Client: The target is the KH type-2 domain-containing protein from Candidatus Lokiarchaeota archaeon.

Target sequence: MTDNIFLSQKIRIKKKYTNKELNLYQYFHNKTKFIPDYLVVLNQFIFIFINNAIYFEVKLYLNSIRKQLEKKVIMIRAENTLIKLLFSFFPDPYIHDIKIEIDEKNGKKIKIITIYFLSFEERGIAIGRQGAYIKAVNEIFEKYIIYEKKDLPITLKCKLINL

Starting minibinder: EDDDDDDEFVMNDSSNEFLQVLLARAVERYLKDGSVSTFYLFKAFLLAVKDINSDVFEYFSDAFDEVLSALESSSDLAEFLDDFLDA

In silico complex, binder last:
Amino acid sequence: MTDNIFLSQKIRIKKKYTNKELNLYQYFHNKTKFIPDYLVVLNQFIFIFINNAIYFEVKLYLNSIRKQLEKKVIMIRAENTLIKLLFSFFPDPYIHDIKIEIDEKNGKKIKIITIYFLSFEERGIAIGRQGAYIKAVNEIFEKYIIYEKKDLPITLKCKLINL
Amino acid sequence: EDDDDDDEFVMNDSSNEFLQVLLARAVERYLKDGSVSTFYLFKAFLLAVKDINSDVFEYFSDAFDEVLSALESSSDLAEFLDDFLDA
């Protein structure tokens, strides 16, 4: 399977919601009158997945919402293909390239999706403070993403391009 | 964390309207692109309401059953939602 075919595959999110997440859904609707497609509370983050058509309207509320909540609120476009969803998790840094490799750890094969950046600063934005962001994103892709064409466990990495 | 799962679900003055919006949105999304995610969210809310307000629970359970019948939904939709919403 070529990298292009794998990255363009359809994906969906499958998740059971906690009472905390259901209360947050009510909060967001009361505040914005919009309903996120998905909502995930994970570690220090609240990820809200917003339909493309209303993304920028919801964004107008983002600063107000962040002031009221203790966790970092991250807006993600609710995309249904792998490549588009990957881009939606990294809206600020410029993504230079995405490559797929098969690697082996402890006798088990894994698929590594490596996202390449041009500078230390942009890679730093992508991984977050102490790598907390990329760790949370990896957990989302491990727990909640259902792939049309998955053959191996998937890990995301962020690297600088080689000079 | 474990402590995050101890939160109590809370109904408010807008919860009936929210359930109505969720159900309408769920139908719209399903008809547009086959997405079931909003139906799943609706059922999750409905189950959370069950122990708090049985009248609201029964009203929206009946509304949901009517919607499923009207959509002539496949067994896949019903089975998918039941698998996710079983306690």

Consultant: All structures and binding effects here are computed, not measured.

Client: The first candidate carries S37D, K43M, F45V and F84Y. Does binding go down?

Consultant: Yes, predicted binding falls sharply. Originally, binder S37 rests against target Y38, F45 against target L22 and Q26, and F84 against target K14, while K43 has no lasting contact. The candidate cannot be placed reliably, so no single edit takes the blame. The starting design remains the baseline.

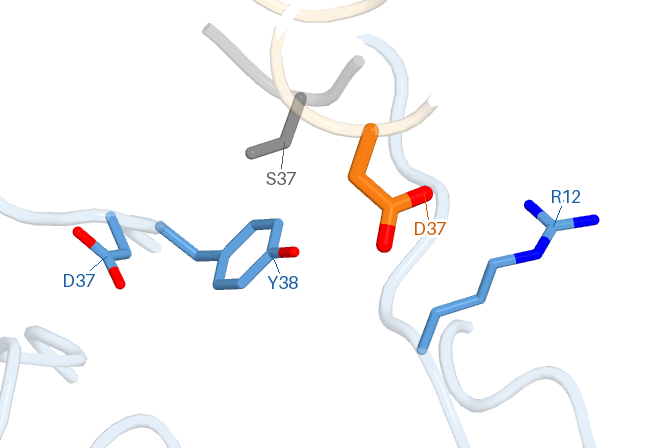
S37D overlaid on the baseline pose near target R12, D37 and Y38, with the old side chain gray, the new orange and target residues blue. Only one of the repeated predictions is pictured each time, with dashes for its possible hydrogen bonds; a bond that most other predictions lack is treated as absent in the text.

Client: Do V10A, L41D, F45V and F84Y weaken or strengthen binding?

Consultant: They weaken it greatly in the prediction. Binder L41 lies against target Y17 and Y25; aspartate instead forms a salt bridge with target K15 and a hydrogen bond to Y17, and the pose shifts. Binder V45 moves to target Y17, while A10 and Y84 lose their positions' contacts. The new polar bonds may be poor compensation for lost hydrophobic packing.

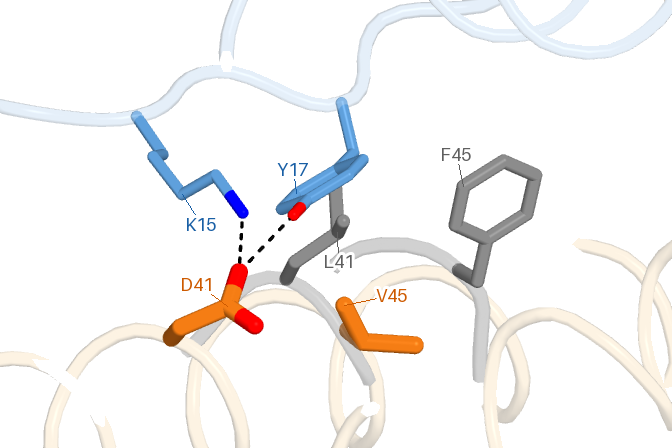
L41D and F45V near target K15 and Y17, with the old binder overlaid on the new pose.

Client: How would you categorise F9V, R25Q, L41E and F45Y?

Consultant: Strongly affinity-reducing, as modelled. In the baseline, binder F9 covers target N19, L22 and Q26, and R25 grazes target I35. Changing binder F9, L41 and F45 together probably disrupts hydrophobic packing, but there is no dependable pose to confirm that.

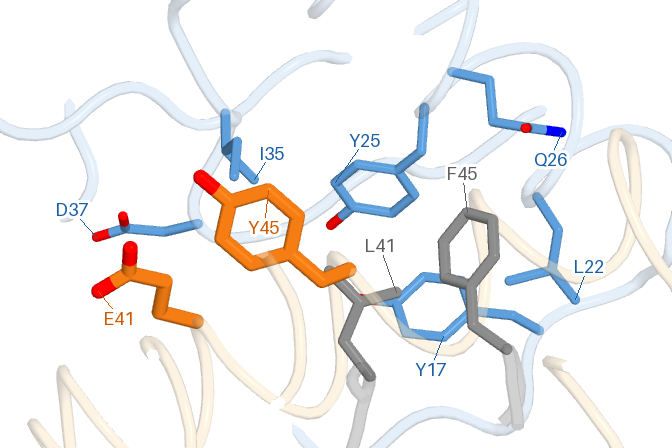
F45Y and L41E overlaid on the baseline pose near target Y17, L22, Y25 and Q26.

Client: Briefly: D5T, F9M, N12S and F45I, and binding?

Consultant: They badly impair predicted binding. Binder D5 and N12 hardly engage the target, so the likelier cause is removing the F9 and F45 rings from target L22 and Q26. Where the replacements sit is uncertain.

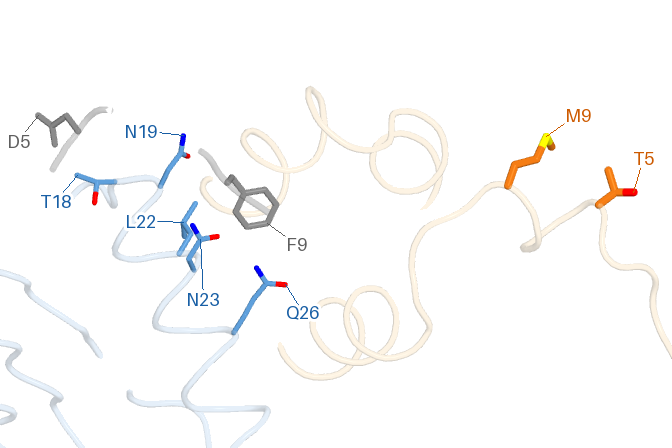
F9M and D5T overlaid on the baseline pose near target N19, L22 and Q26.

Client: After D4Y, E8S, F9T and A44M, does binding drop?

Consultant: Yes, it is predicted to drop. Binder Y4 gains contact with target N23, and M44 with target K16, Y17 and L22. However, binder T9 only brushes target N23, and position 8 loses its backbone hydrogen bond there. The added packing apparently cannot offset a loosened loop.

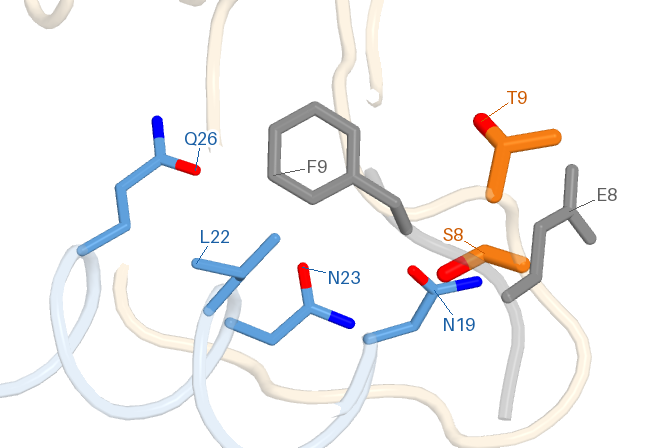
F9T and E8S beside target N19, L22, N23 and Q26.

Client: Is binding weaker or stronger with E8A, V21A, L41D and F84Y?

Consultant: Much weaker, by prediction. Binder A8 keeps the backbone bond to target N23, A21 settles against target H29, and Y84 disengages. Binder D41 again trades tyrosine packing for polar bonds to target K15 and Y17 in a shifted pose, making it the main suspect.

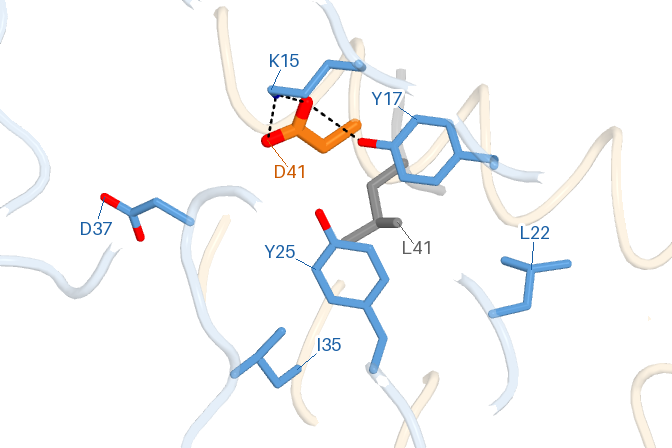
L41D with target K15, Y17 and Y25.

Client: Which category fits F9K, F18L, R29K and A44L?

Consultant: Severely affinity-reducing, in the model. Baseline F18 nestles among target Y25, Q26, H29 and I35, and binder R29 pairs with target D37. This candidate docks differently, with L18 near target N4 and L7, K29 paired with target E122, and K9 and L44 unengaged. Losing the aromatic anchors plausibly unseats it.

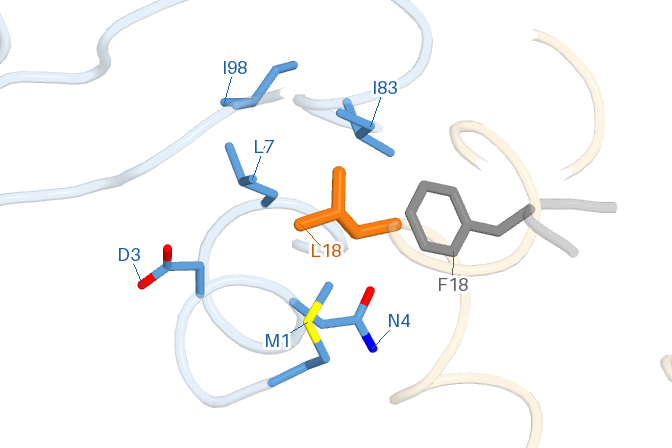
F18L near target N4, L7, I83 and I98, with the old binder overlaid on the new pose.

Client: In short, what does F84D do?

Consultant: It has essentially no predicted effect. Binder F84 leans on target K14, whereas aspartate just skims target K16. That ring seems dispensable, and the baseline stays.

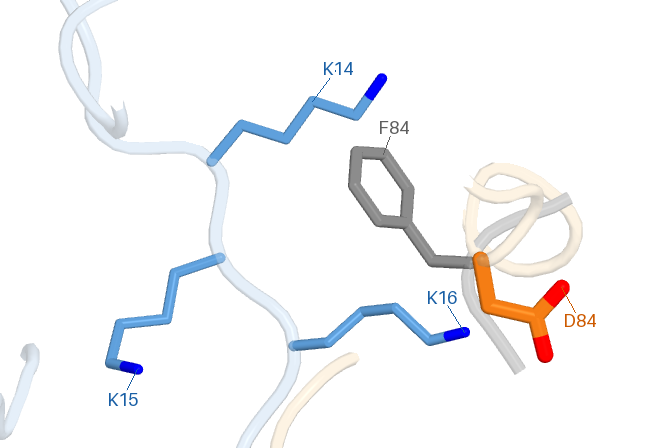
F84D beside target K14, K15 and K16.

Client: Does binding go down after V21A?

Consultant: No, predicted binding goes up instead. Valine in the binder's first helix only grazes target H29 and I35, while alanine sits against H29. Binder E17 also gains contact with target H29, and R25 forms a salt bridge with target D37, against which binder R29 now packs. The smaller side chain probably lets the helix settle closer. This candidate becomes the baseline.

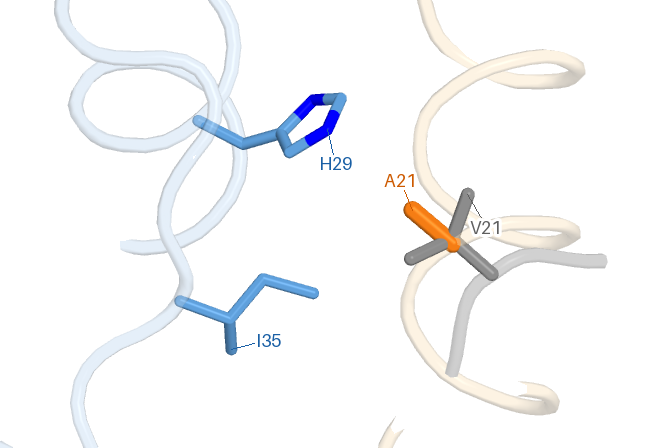
V21A beside target H29 and I35.

Client: Does S37E weaken or strengthen binding?

Consultant: Neither; computed binding is about steady. Binder S37 now hydrogen-bonds to target Y38. Glutamate still touches that ring but exchanges the bond for a salt bridge with target R12, perhaps an even trade. The baseline is unchanged.

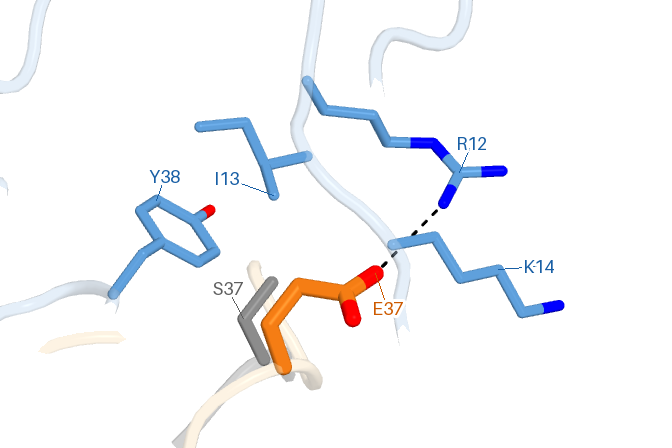
S37E with target R12 and Y38.

Client: How do you classify E8Q, E17N, L22F and F45W?

Consultant: Strongly affinity-reducing, according to the prediction. Baseline E17 pairs with target K33, binder L22 meets target I35, and F45 covers target L22, Y25 and Q26. Lost charge and added bulk could both hurt, but no trustworthy pose emerges to show how.

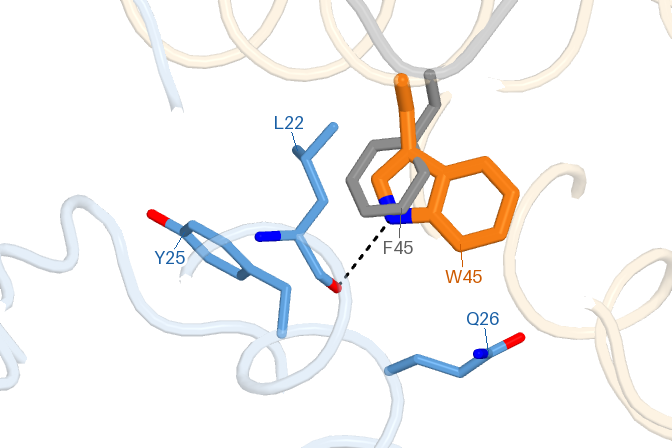
F45W with target L22, Y25 and Q26.

Client: Briefly: V36E and binding?

Consultant: It greatly impairs modelled binding. Binder V36 has no stable target contact, and glutamate scarcely reaches target R12. Binder R29 loses its packing against target D37, and S37 its hydrogen bond to target Y38. The charge may disturb its neighbours, though the contacts hardly explain so large a fall.

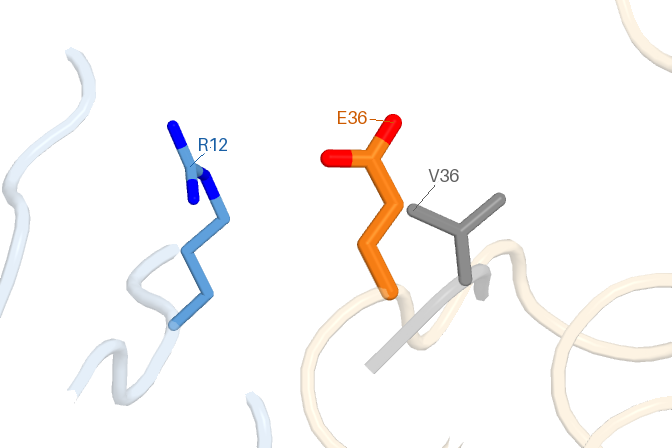
V36E near target R12.

Client: With E17R, F18R, A21V and L41A, does binding fall?

Consultant: Yes, steeply, in the prediction. The edits reverse the charge facing target K33, restore the bulkier valine by target H29, and strip hydrophobic packing from target Y17 and Y25. Any of these could contribute, and the candidate has no reliable placement.

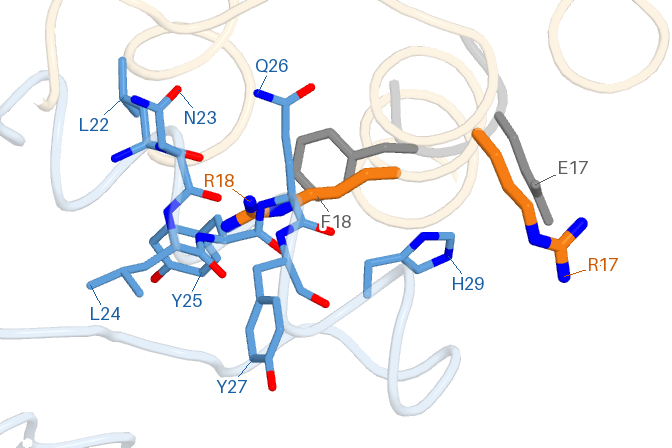
F18R and E17R overlaid on the baseline pose near target Y25, Q26 and H29.

Client: Do S37E, F45V, I52L and A87Q weaken or strengthen binding?

Consultant: They strengthen predicted binding. Binder E37 pairs with target R12, V45 keeps only target L22 from the phenylalanine's partners, and L52 and Q87 make no lasting contact. Binder A21 and R25 now press against target I35, while F9 exchanges target N19 for N23. A smaller residue 45 may allow closer seating, but S37E alone is neutral and the other edits are not isolated. All four enter the baseline.

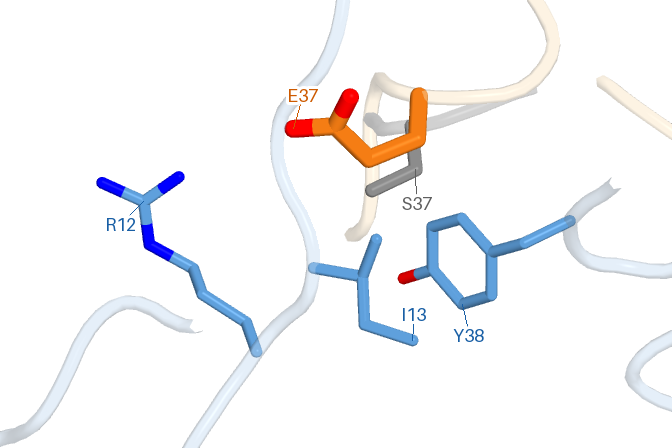
S37E beside target R12, I13 and Y38.

Client: How would you categorise E8P, N12T, L47A and L81V?

Consultant: Roughly affinity-neutral, as computed. Binder P8 preserves the backbone bond to target N23, suggesting that the side chain matters little. Binder residue 12 still brushes target Q26, and 47 and 81 stay off the interface, although D7 loses contact with target K20. The edits are not kept.

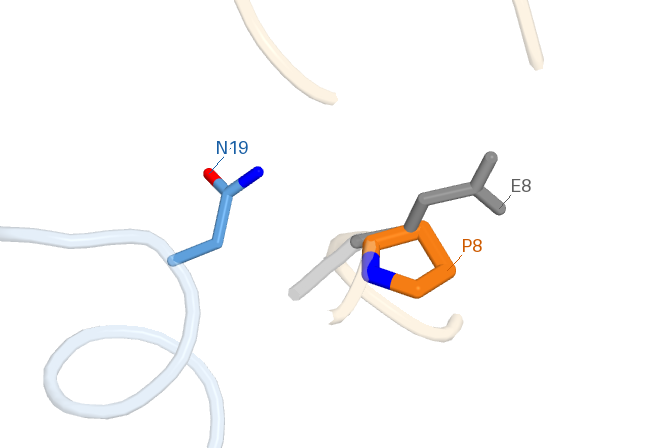
E8P near target N19.

Client: In brief, what do L41D, D55S, F60I and E66D do?

Consultant: They severely impair expected binding. Binder D41 touches target K15 and hydrogen-bonds to Y17, but abandons Y25. The pose shifts, breaking binder E17's salt bridge to target K33 and A21's contact with target I35. The other edits lie off the interface, so L41D is the likeliest cause, though F60I could affect the fold.

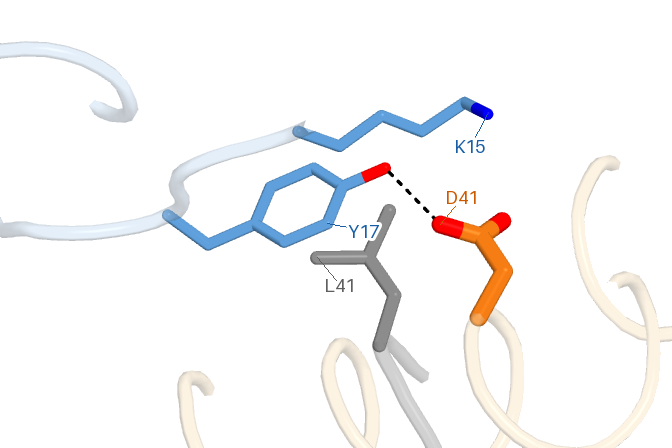
L41D near target K15 and Y17, with the old binder overlaid on the new pose.

Client: Which design comes out best overall?

Consultant: The one carrying V21A, S37E, F45V, I52L and A87Q, which has a confidently modelled interface and is predicted to bind far better than the start.

Its sequence: EDDDDDDEFVMNDSSNEFLQALLARAVERYLKDGSVETFYLFKAVLLAVKDLNSDVFEYFSDAFDEVLSALESSSDLAEFLDDFLDQ

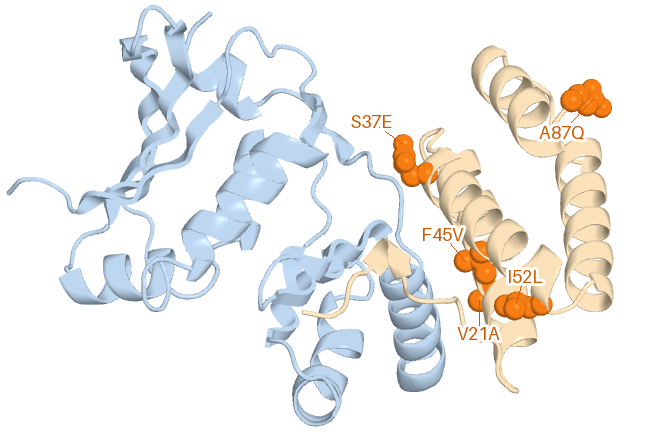
The final complex, with the target pale blue, the binder pale orange and side chains that differ from the start as orange spheres.

Client: What does this target want from a binder?

Consultant: The predictions favor a hydrophobic centre: binder F9 against target L22, N23 and Q26, F18 among target Y25, Q26, H29 and I35, and L41 against target Y17 and Y25. They prefer a small alanine at binder position 21, facing target H29, and accept valine at 45 in the right company.

Around that centre, they favor complementary charges, with binder E17 facing target K33, and R25 and R29 by target D37. Serine and glutamate both suit binder position 37. Binder loop residues 7, 8 and 10 hold target N19, N23 and Q26 through backbone hydrogen bonds.

They disfavor glutamate at binder position 36. Acidic residues at 41 and replacements of F9 or F18 also consistently fare poorly, although that evidence comes only from combined edits.